Engineer: The target is bacterial desulfoferrodoxin, with this sequence: MRKFYLCKKCGNVVSLLVNGQGTLSCCGEPMEELTANTVDAAVEKHVPSYDVRDNKIVVKVGEVMHPMDEDHYINFVALEYDDTIDIHNFKPGDDPFWIFDYQEGATIYAYCNKHGLWKVDIN

The starting minibinder has this sequence: HHKNLFPGYPGGDEFISLLVQFFREMDRTRDPRRRRAIVRKHVRLLKDFLRRVETPEEFRRYMRIQIAMIESLLQ

Predicted starting complex, target first:
């Protein structure tokens, strides 16, 4: 399972390809491990909404579409399954919408640069 | 049975179906010439749908962005 880390000073988000058990630092401070679904913010705008059809997963973030402003937007969505993570990065002005290949038992992540990491499991 | 991702937007569920059909055709086609033909066909179908559908402007803008992204595959 991949982990994501945040630098609160510069906004860098990173993940380790190999975990060597070291401490990640950025901007002179230890990085914060992001824990999904723990920020007190609008669930309806952040938890990914999805629809499975025709062997695809259609993702929209969230049930109410999240803003995509220069300083406040969904930076990425990801699909994690088995030993694989498939990440799509957005830019401000994009819609927070993406289509993945269907993967049984997958987890969808969405990252908001103001309100953290959010997830939903595919059923 | 499946989830409508755009409740309150007429044509939203049909638009999603059209997008999924495009990606499925692309997935089963390896030949670059055929892939370009699939892109051109579906861009035309999606633009025709956009002209016909009566739906709020914010959803029309969304559809235009998705169509432009698909059309960029011809670059």
């Amino acid at each position: 399972m991949r982990k994501f880390y945040l630098c609160k000073k510069c906004g860098n988000v990173v993940s380790l390809l190999v975990n060597g058990q070291g401490t990640l630092s950025c901007c002179g401070e230890p990085m914060e491990e992001l824990t999904a679904n723990t920020v007190d913010a609008a669930v309806e705008k952040h938890v990914p909404s999805y629809d499975v059809r025709d062997n695809k997963i259609v993702v929209k973030v969230g049930e109410v579409m999240h803003p995509m402003d220069e300083d406040h937007y969904i930076n990425f969505v990801a699909l994690e399954y088995d030993d694989t993570i498939d990440i799509h990065n957005f830019k401000p002005g994009d819609d927070p919408f993406w289509i993945f290949d269907y993967q049984e038992g997958a987890t969808i992540y969405a990252y908001c640069n103001k309100h953290g990491l959010w997830k939903v499991d595919i059923n | 049975h499946h989830k409508n991702l755009f409740p309150g937007y007429p044509g939203g569920d049909e638009f999603i179906s059209l997008l999924v059909q495009f990606f499925r055709e692309m997935d089963r086609t390896r030949d670059p010439r055929r892939r370009r033909a699939i892109v051109r066909k579906h861009v035309r179908l999606l633009k025709d749908f956009l002209r016909r559908v009566e739906t709020p402007e914010e959803f029309r803008r969304y559809m235009r962005i998705q169509i432009a992204m698909i059309e960029s595959l011809l670059q």

Analyst: The structures and the direction of every binding change are computed predictions, and none is confirmed by measurement.

Engineer: The first candidate has H2->Y, in the binder's N-terminal loop. How does it fare?

Analyst: Computed binding goes down. The binder's H2 lies against target R53 and hydrogen-bonds to it, whereas the tyrosine version cannot be placed reliably on the target. The longer side chain may be unable to reproduce that geometry. The starting design remains the baseline, the best design so far.

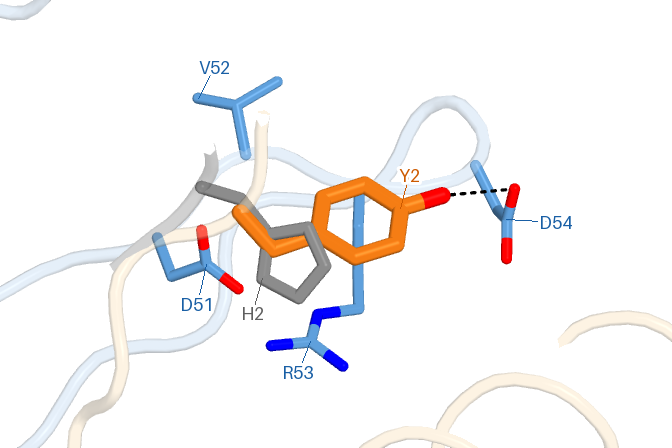
H2->Y is shown with the old side chain in gray, the new one in orange, and target D51, V52, R53 and D54 in blue. Only one of the repeated predictions is pictured each time, with dashes for its possible hydrogen bonds; the description keeps to bonds found in a majority of the models.

Engineer: What about D27->H, in the binder's first helix?

Analyst: That is a predicted loss. Binder D27 forms a salt bridge with target K56, although it also sits near the like-charged target D101. Histidine's contacts are uncertain, but removing the negative charge probably costs more in attraction than it saves in repulsion.

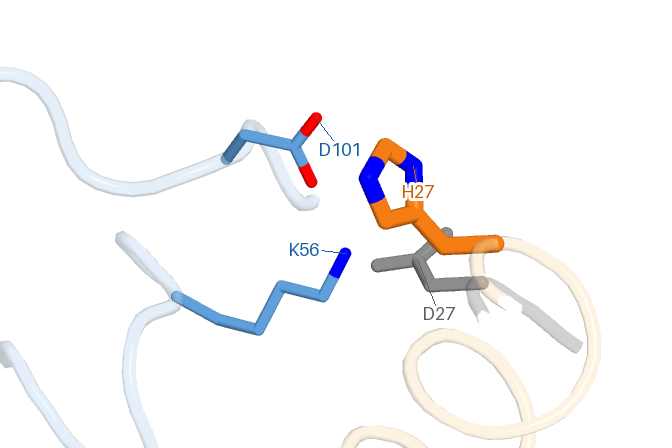
D27->H is shown with target K56 and D101.

Engineer: Back in the loop, what does H2->K do?

Analyst: It is predicted to impair binding. Histidine's hydrogen bond to target R53 gives way to an arrangement too uncertain to interpret. A plausible reason is that neutral histidine can accept a hydrogen bond from arginine, while charged lysine cannot and would repel it.

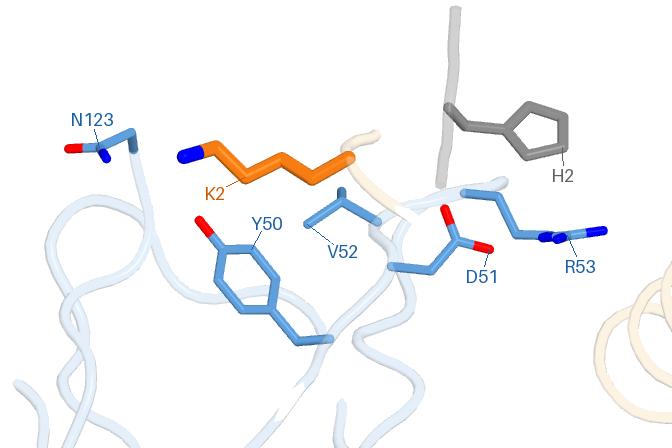
H2->K is overlaid on the earlier design's pose, with target Y50, D51, V52, R53 and N123.

Engineer: And L5->K, further along that loop?

Analyst: The predicted loss is large. Binder L5 nestles among target S49, Y50, D51, V58 and K60, all on strands, and makes a backbone hydrogen bond to K60. No dependable placement emerges with lysine. It would presumably have to bury a charge where leucine fits, close to the target's own positive K60.

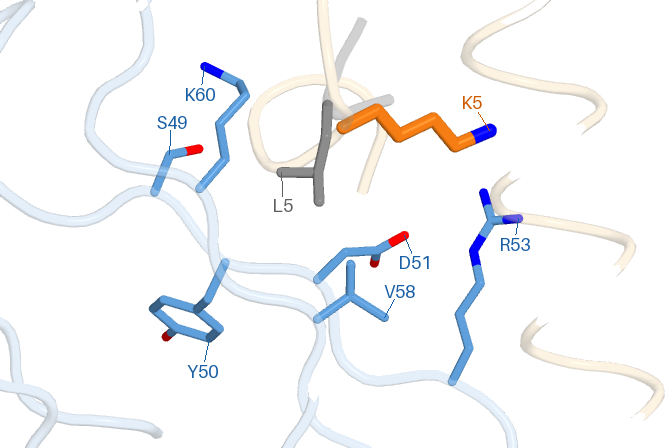
L5->K is shown among target S49, Y50, D51, R53, V58 and K60.

Engineer: How does Y62->K, in the binder's third helix, compare?

Analyst: This substitution is predicted to destabilize the complex. The tyrosine rests against target D95 and F97, and where lysine would sit is unclear. Although it could in principle pair with the aspartate, the result suggests that a ring beside F97 is worth more.

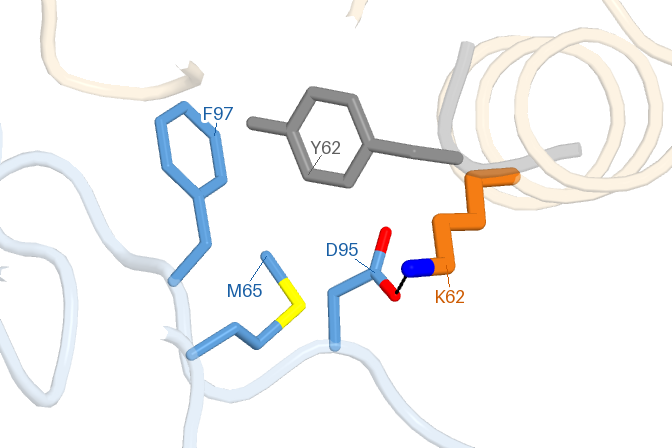
Y62->K appears beside target M65, D95 and F97.

Engineer: What happens with L5->F in the loop?

Analyst: Computed binding drops sharply. Leucine's fit against the target strands around Y50 and V58 is replaced by a poorly defined complex. Phenylalanine is also hydrophobic, so that property alone seems insufficient. Taken with the lysine result, this points to a site that needs leucine's size and branched shape.

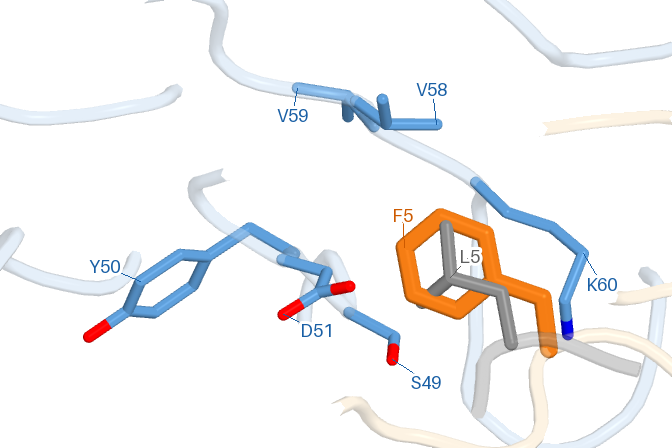
L5->F is shown among target S49, Y50, D51, V58, V59 and K60.

Engineer: What is the outcome for D13->N, in the first helix?

Analyst: A predicted loss. Binder D13 holds target R53 through a salt bridge and a backbone hydrogen bond, while lying near the negative target D51. The new contacts cannot be trusted, but asparagine keeps roughly the shape without the charge, so the salt bridge likely outweighs the nearby repulsion.

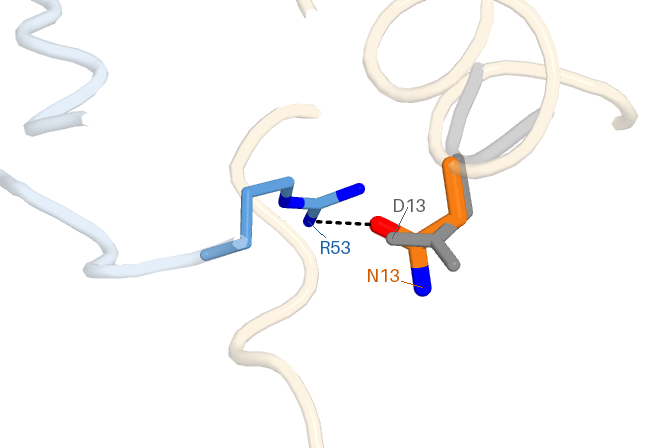
D13->N is drawn with target R53.

Engineer: And Y62->R in the third helix?

Analyst: It is predicted to impair binding severely. Tyrosine's contacts with target D95 and F97 have no clear counterpart, because this candidate's position on the target is unresolved. As with lysine, a flexible, positive side chain appears to be a poor replacement for the ring, even near an aspartate.

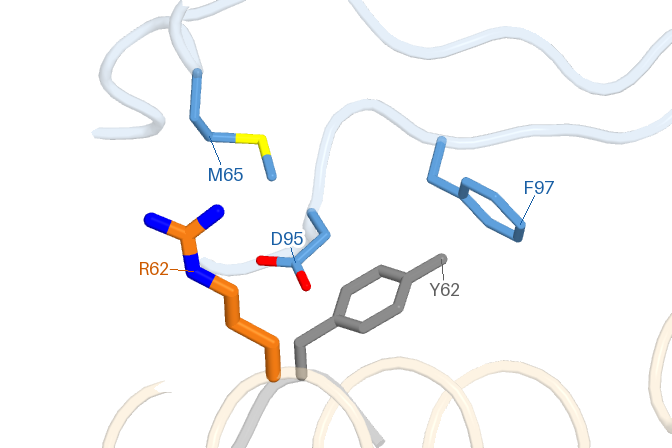
Y62->R appears with target M65, D95 and F97.

Engineer: One turn along that helix, what does I65->N do?

Analyst: It brings a large predicted gain, and this candidate becomes the baseline. The contacts do not explain it, since both isoleucine and asparagine only graze target D95. A small polar amide may suit that acidic neighbor better than a hydrophobic side chain does, but that is conjecture.

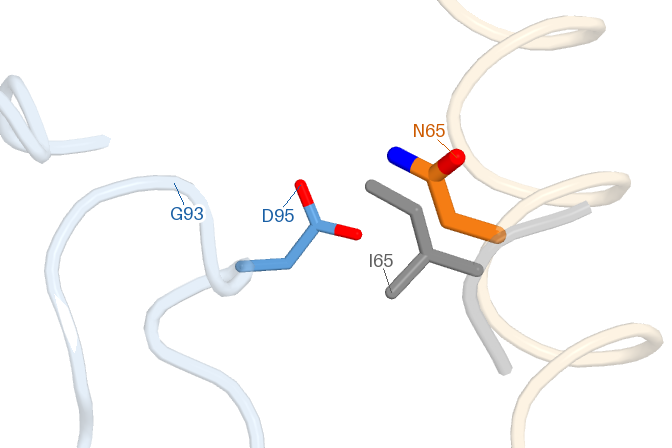
I65->N is shown near target G93 and D95.

Engineer: With N65 carried forward, how does H2->L in the loop fare?

Analyst: Computed binding falls, so histidine stays. It hydrogen-bonds to target R53, while leucine makes no lasting contact with the target. The neighboring binder H1 also loses its packing against target Y50 and V52 and its backbone-to-backbone hydrogen bond with V52. Since tyrosine and lysine also fall short, histidine's particular bond to R53 may help position this end of the chain.

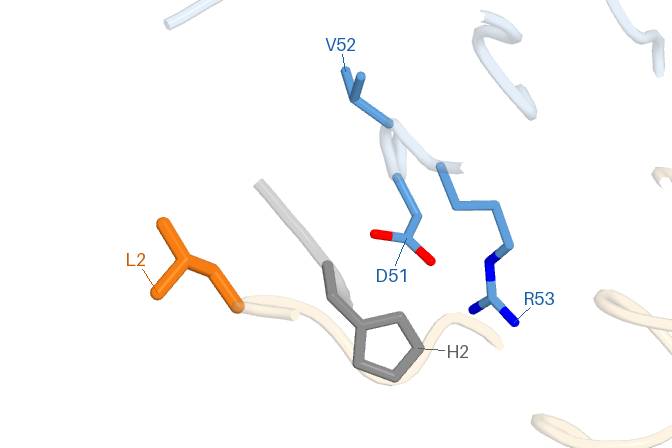
H2->L is drawn beside target D51, V52 and R53.

Engineer: What about F23->S, in the first helix?

Analyst: That is predicted to stabilize the complex, and S23 joins N65 in the baseline. Phenylalanine leans on target I99, whereas serine hydrogen-bonds to target K56. A small hydroxyl group that can engage the lysine seems to serve this spot better than a bulky hydrophobic contact.

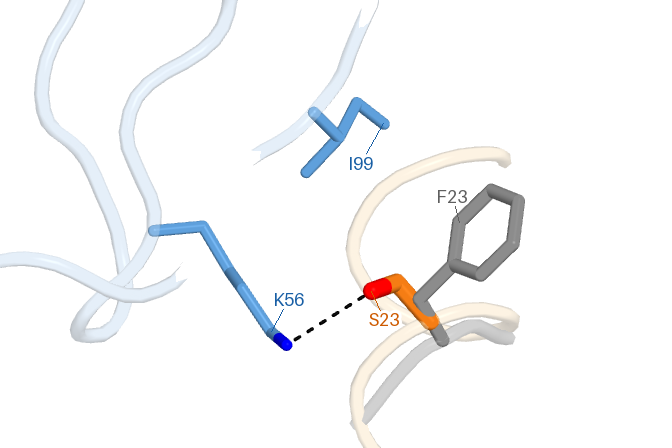
F23->S is shown with target K56 and I99.

Engineer: How does the loop substitution F6->L compare with that baseline?

Analyst: It gives a predicted loss and is not kept. Binder F6 lies against target K60 and M65, but leucine reaches only K60. Backbone hydrogen bonds also disappear between binder H1 and target V52, and between binder L5 and target K60. The larger ring may therefore help seat the whole loop.

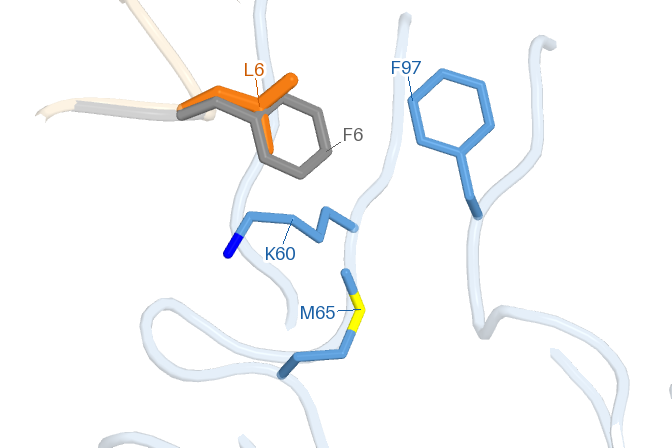
F6->L appears with target K60, M65 and F97.

Engineer: What does Y62->N do in the third helix?

Analyst: Computed binding goes down, leaving the baseline as it is. Tyrosine here touches target M65, D95 and F97. Asparagine keeps M65 and D95 but loses F97, and although binder N65 now settles against D95, that apparently does not compensate. This fits the idea that position 62 needs a ring against the target's phenylalanine.

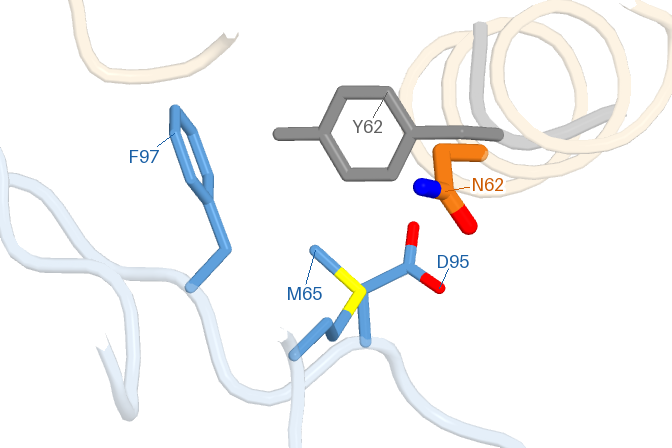
Y62->N is drawn beside target M65, D95 and F97.

Engineer: And R24->W, in the first helix?

Analyst: It is predicted to destabilize the complex, so arginine stays. Both side chains contact target K56, and both residues hydrogen-bond to the backbone of target D54, but tryptophan's packing shifts from D54 to target N55. A positive, flexible arginine probably suits the acidic D54 better than a rigid, uncharged ring does.

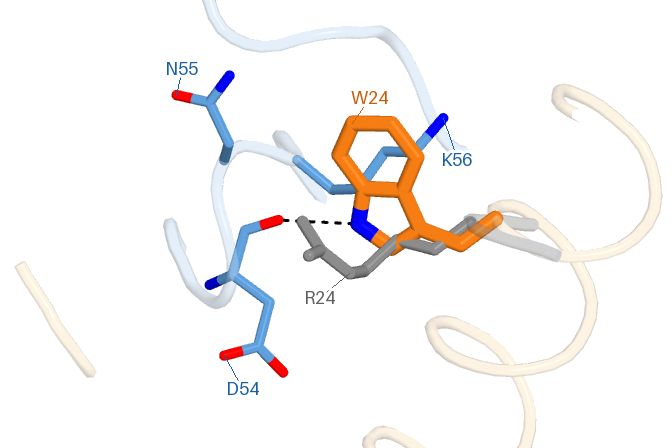
R24->W is shown with target D54, N55 and K56.

Engineer: What is the result for Y62->F in the third helix?

Analyst: Computed binding goes up, and F62 enters the baseline alongside S23 and N65. Phenylalanine meets the same target residues as tyrosine, M65, D95 and F97, so the contacts alone do not account for the gain. It keeps the ring that lysine, arginine and asparagine lack, and perhaps benefits from shedding a hydroxyl that is costly to bury without a partner.

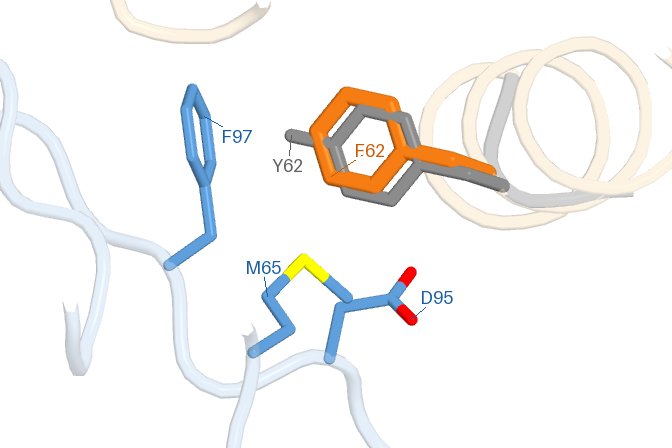
Y62->F appears beside target M65, D95 and F97.

Engineer: How does K3->N, in the loop, fare?

Analyst: Predicted binding is about the same, and the baseline keeps lysine. Both residues hydrogen-bond to target S49, lie against target D51 and make a backbone hydrogen bond to it. Asparagine gives up the salt bridge with target E63 and adds a hydrogen bond to the backbone of target Y50, while binder L5 loses its packing against target K60. These changes may roughly cancel.

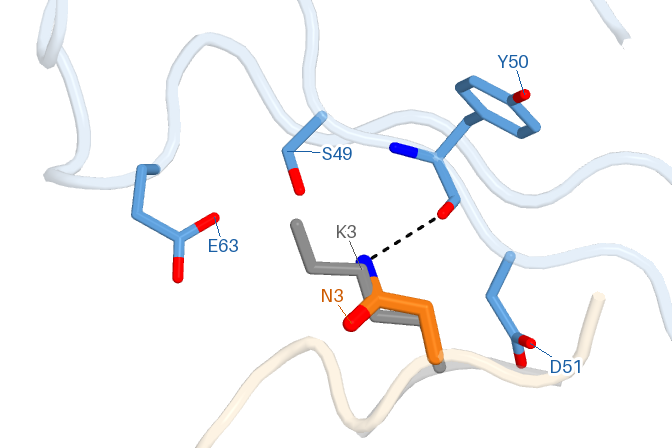
K3->N is drawn with target S49, Y50, D51 and E63.

Engineer: What about N65->H, in the third helix?

Analyst: Computed binding is essentially unchanged, so asparagine stays. In the current baseline, binder N65 hydrogen-bonds to target D95. Histidine does so too and adds some packing against it, with no evident benefit. Either polar side chain seems able to serve the aspartate.

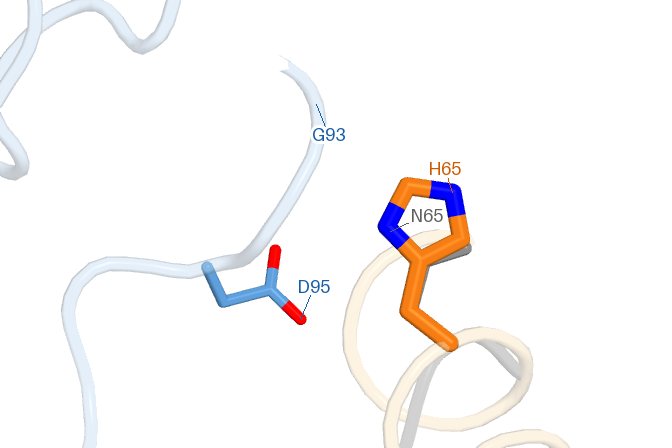
N65->H is shown near target G93 and D95.

Engineer: Which design ranks best overall?

Analyst: The one combining F23->S, Y62->F and I65->N, which shows a large predicted gain over the start and a confidently modelled interface. Its sequence is: HHKNLFPGYPGGDEFISLLVQFSREMDRTRDPRRRRAIVRKHVRLLKDFLRRVETPEEFRRFMRNQIAMIESLLQ

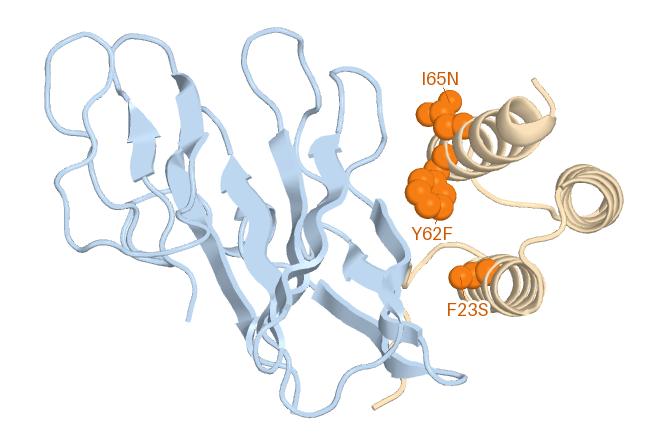
The whole final complex is shown with the target in pale blue, the binder in pale orange, and the side chains that differ from the start as orange spheres.

Engineer: So what does this target want from a binder?

Analyst: The predictions favor a loop fitted closely to the target's strands. Binder position 5 prefers leucine, lying among target S49, Y50, D51, V58 and K60, and position 6 prefers phenylalanine against target K60 and M65. Position 3 accepts lysine or asparagine.

They also favor specific polar partners for the target's charges. Target R53 is met by binder H2, D13 and S17, target K56 by a small hydroxyl at binder position 23 and an acid at 27, and target D54 by binder R24. Near target D95, binder position 65 does best as asparagine or histidine. Target F97 gathers hydrophobic contacts from binder F6, I16, L19 and F62, although I16 and L19, like S17, are not varied here.

The predictions argue against lysine or a bulky ring at binder position 5, replacing H2, shrinking F6, neutralizing D13 or D27, and putting tryptophan at 24. They also disfavor the original hydrophobic side chains at 23 and 65. At 62, they disfavor positive or small polar side chains and favor a plain aromatic ring against target F97.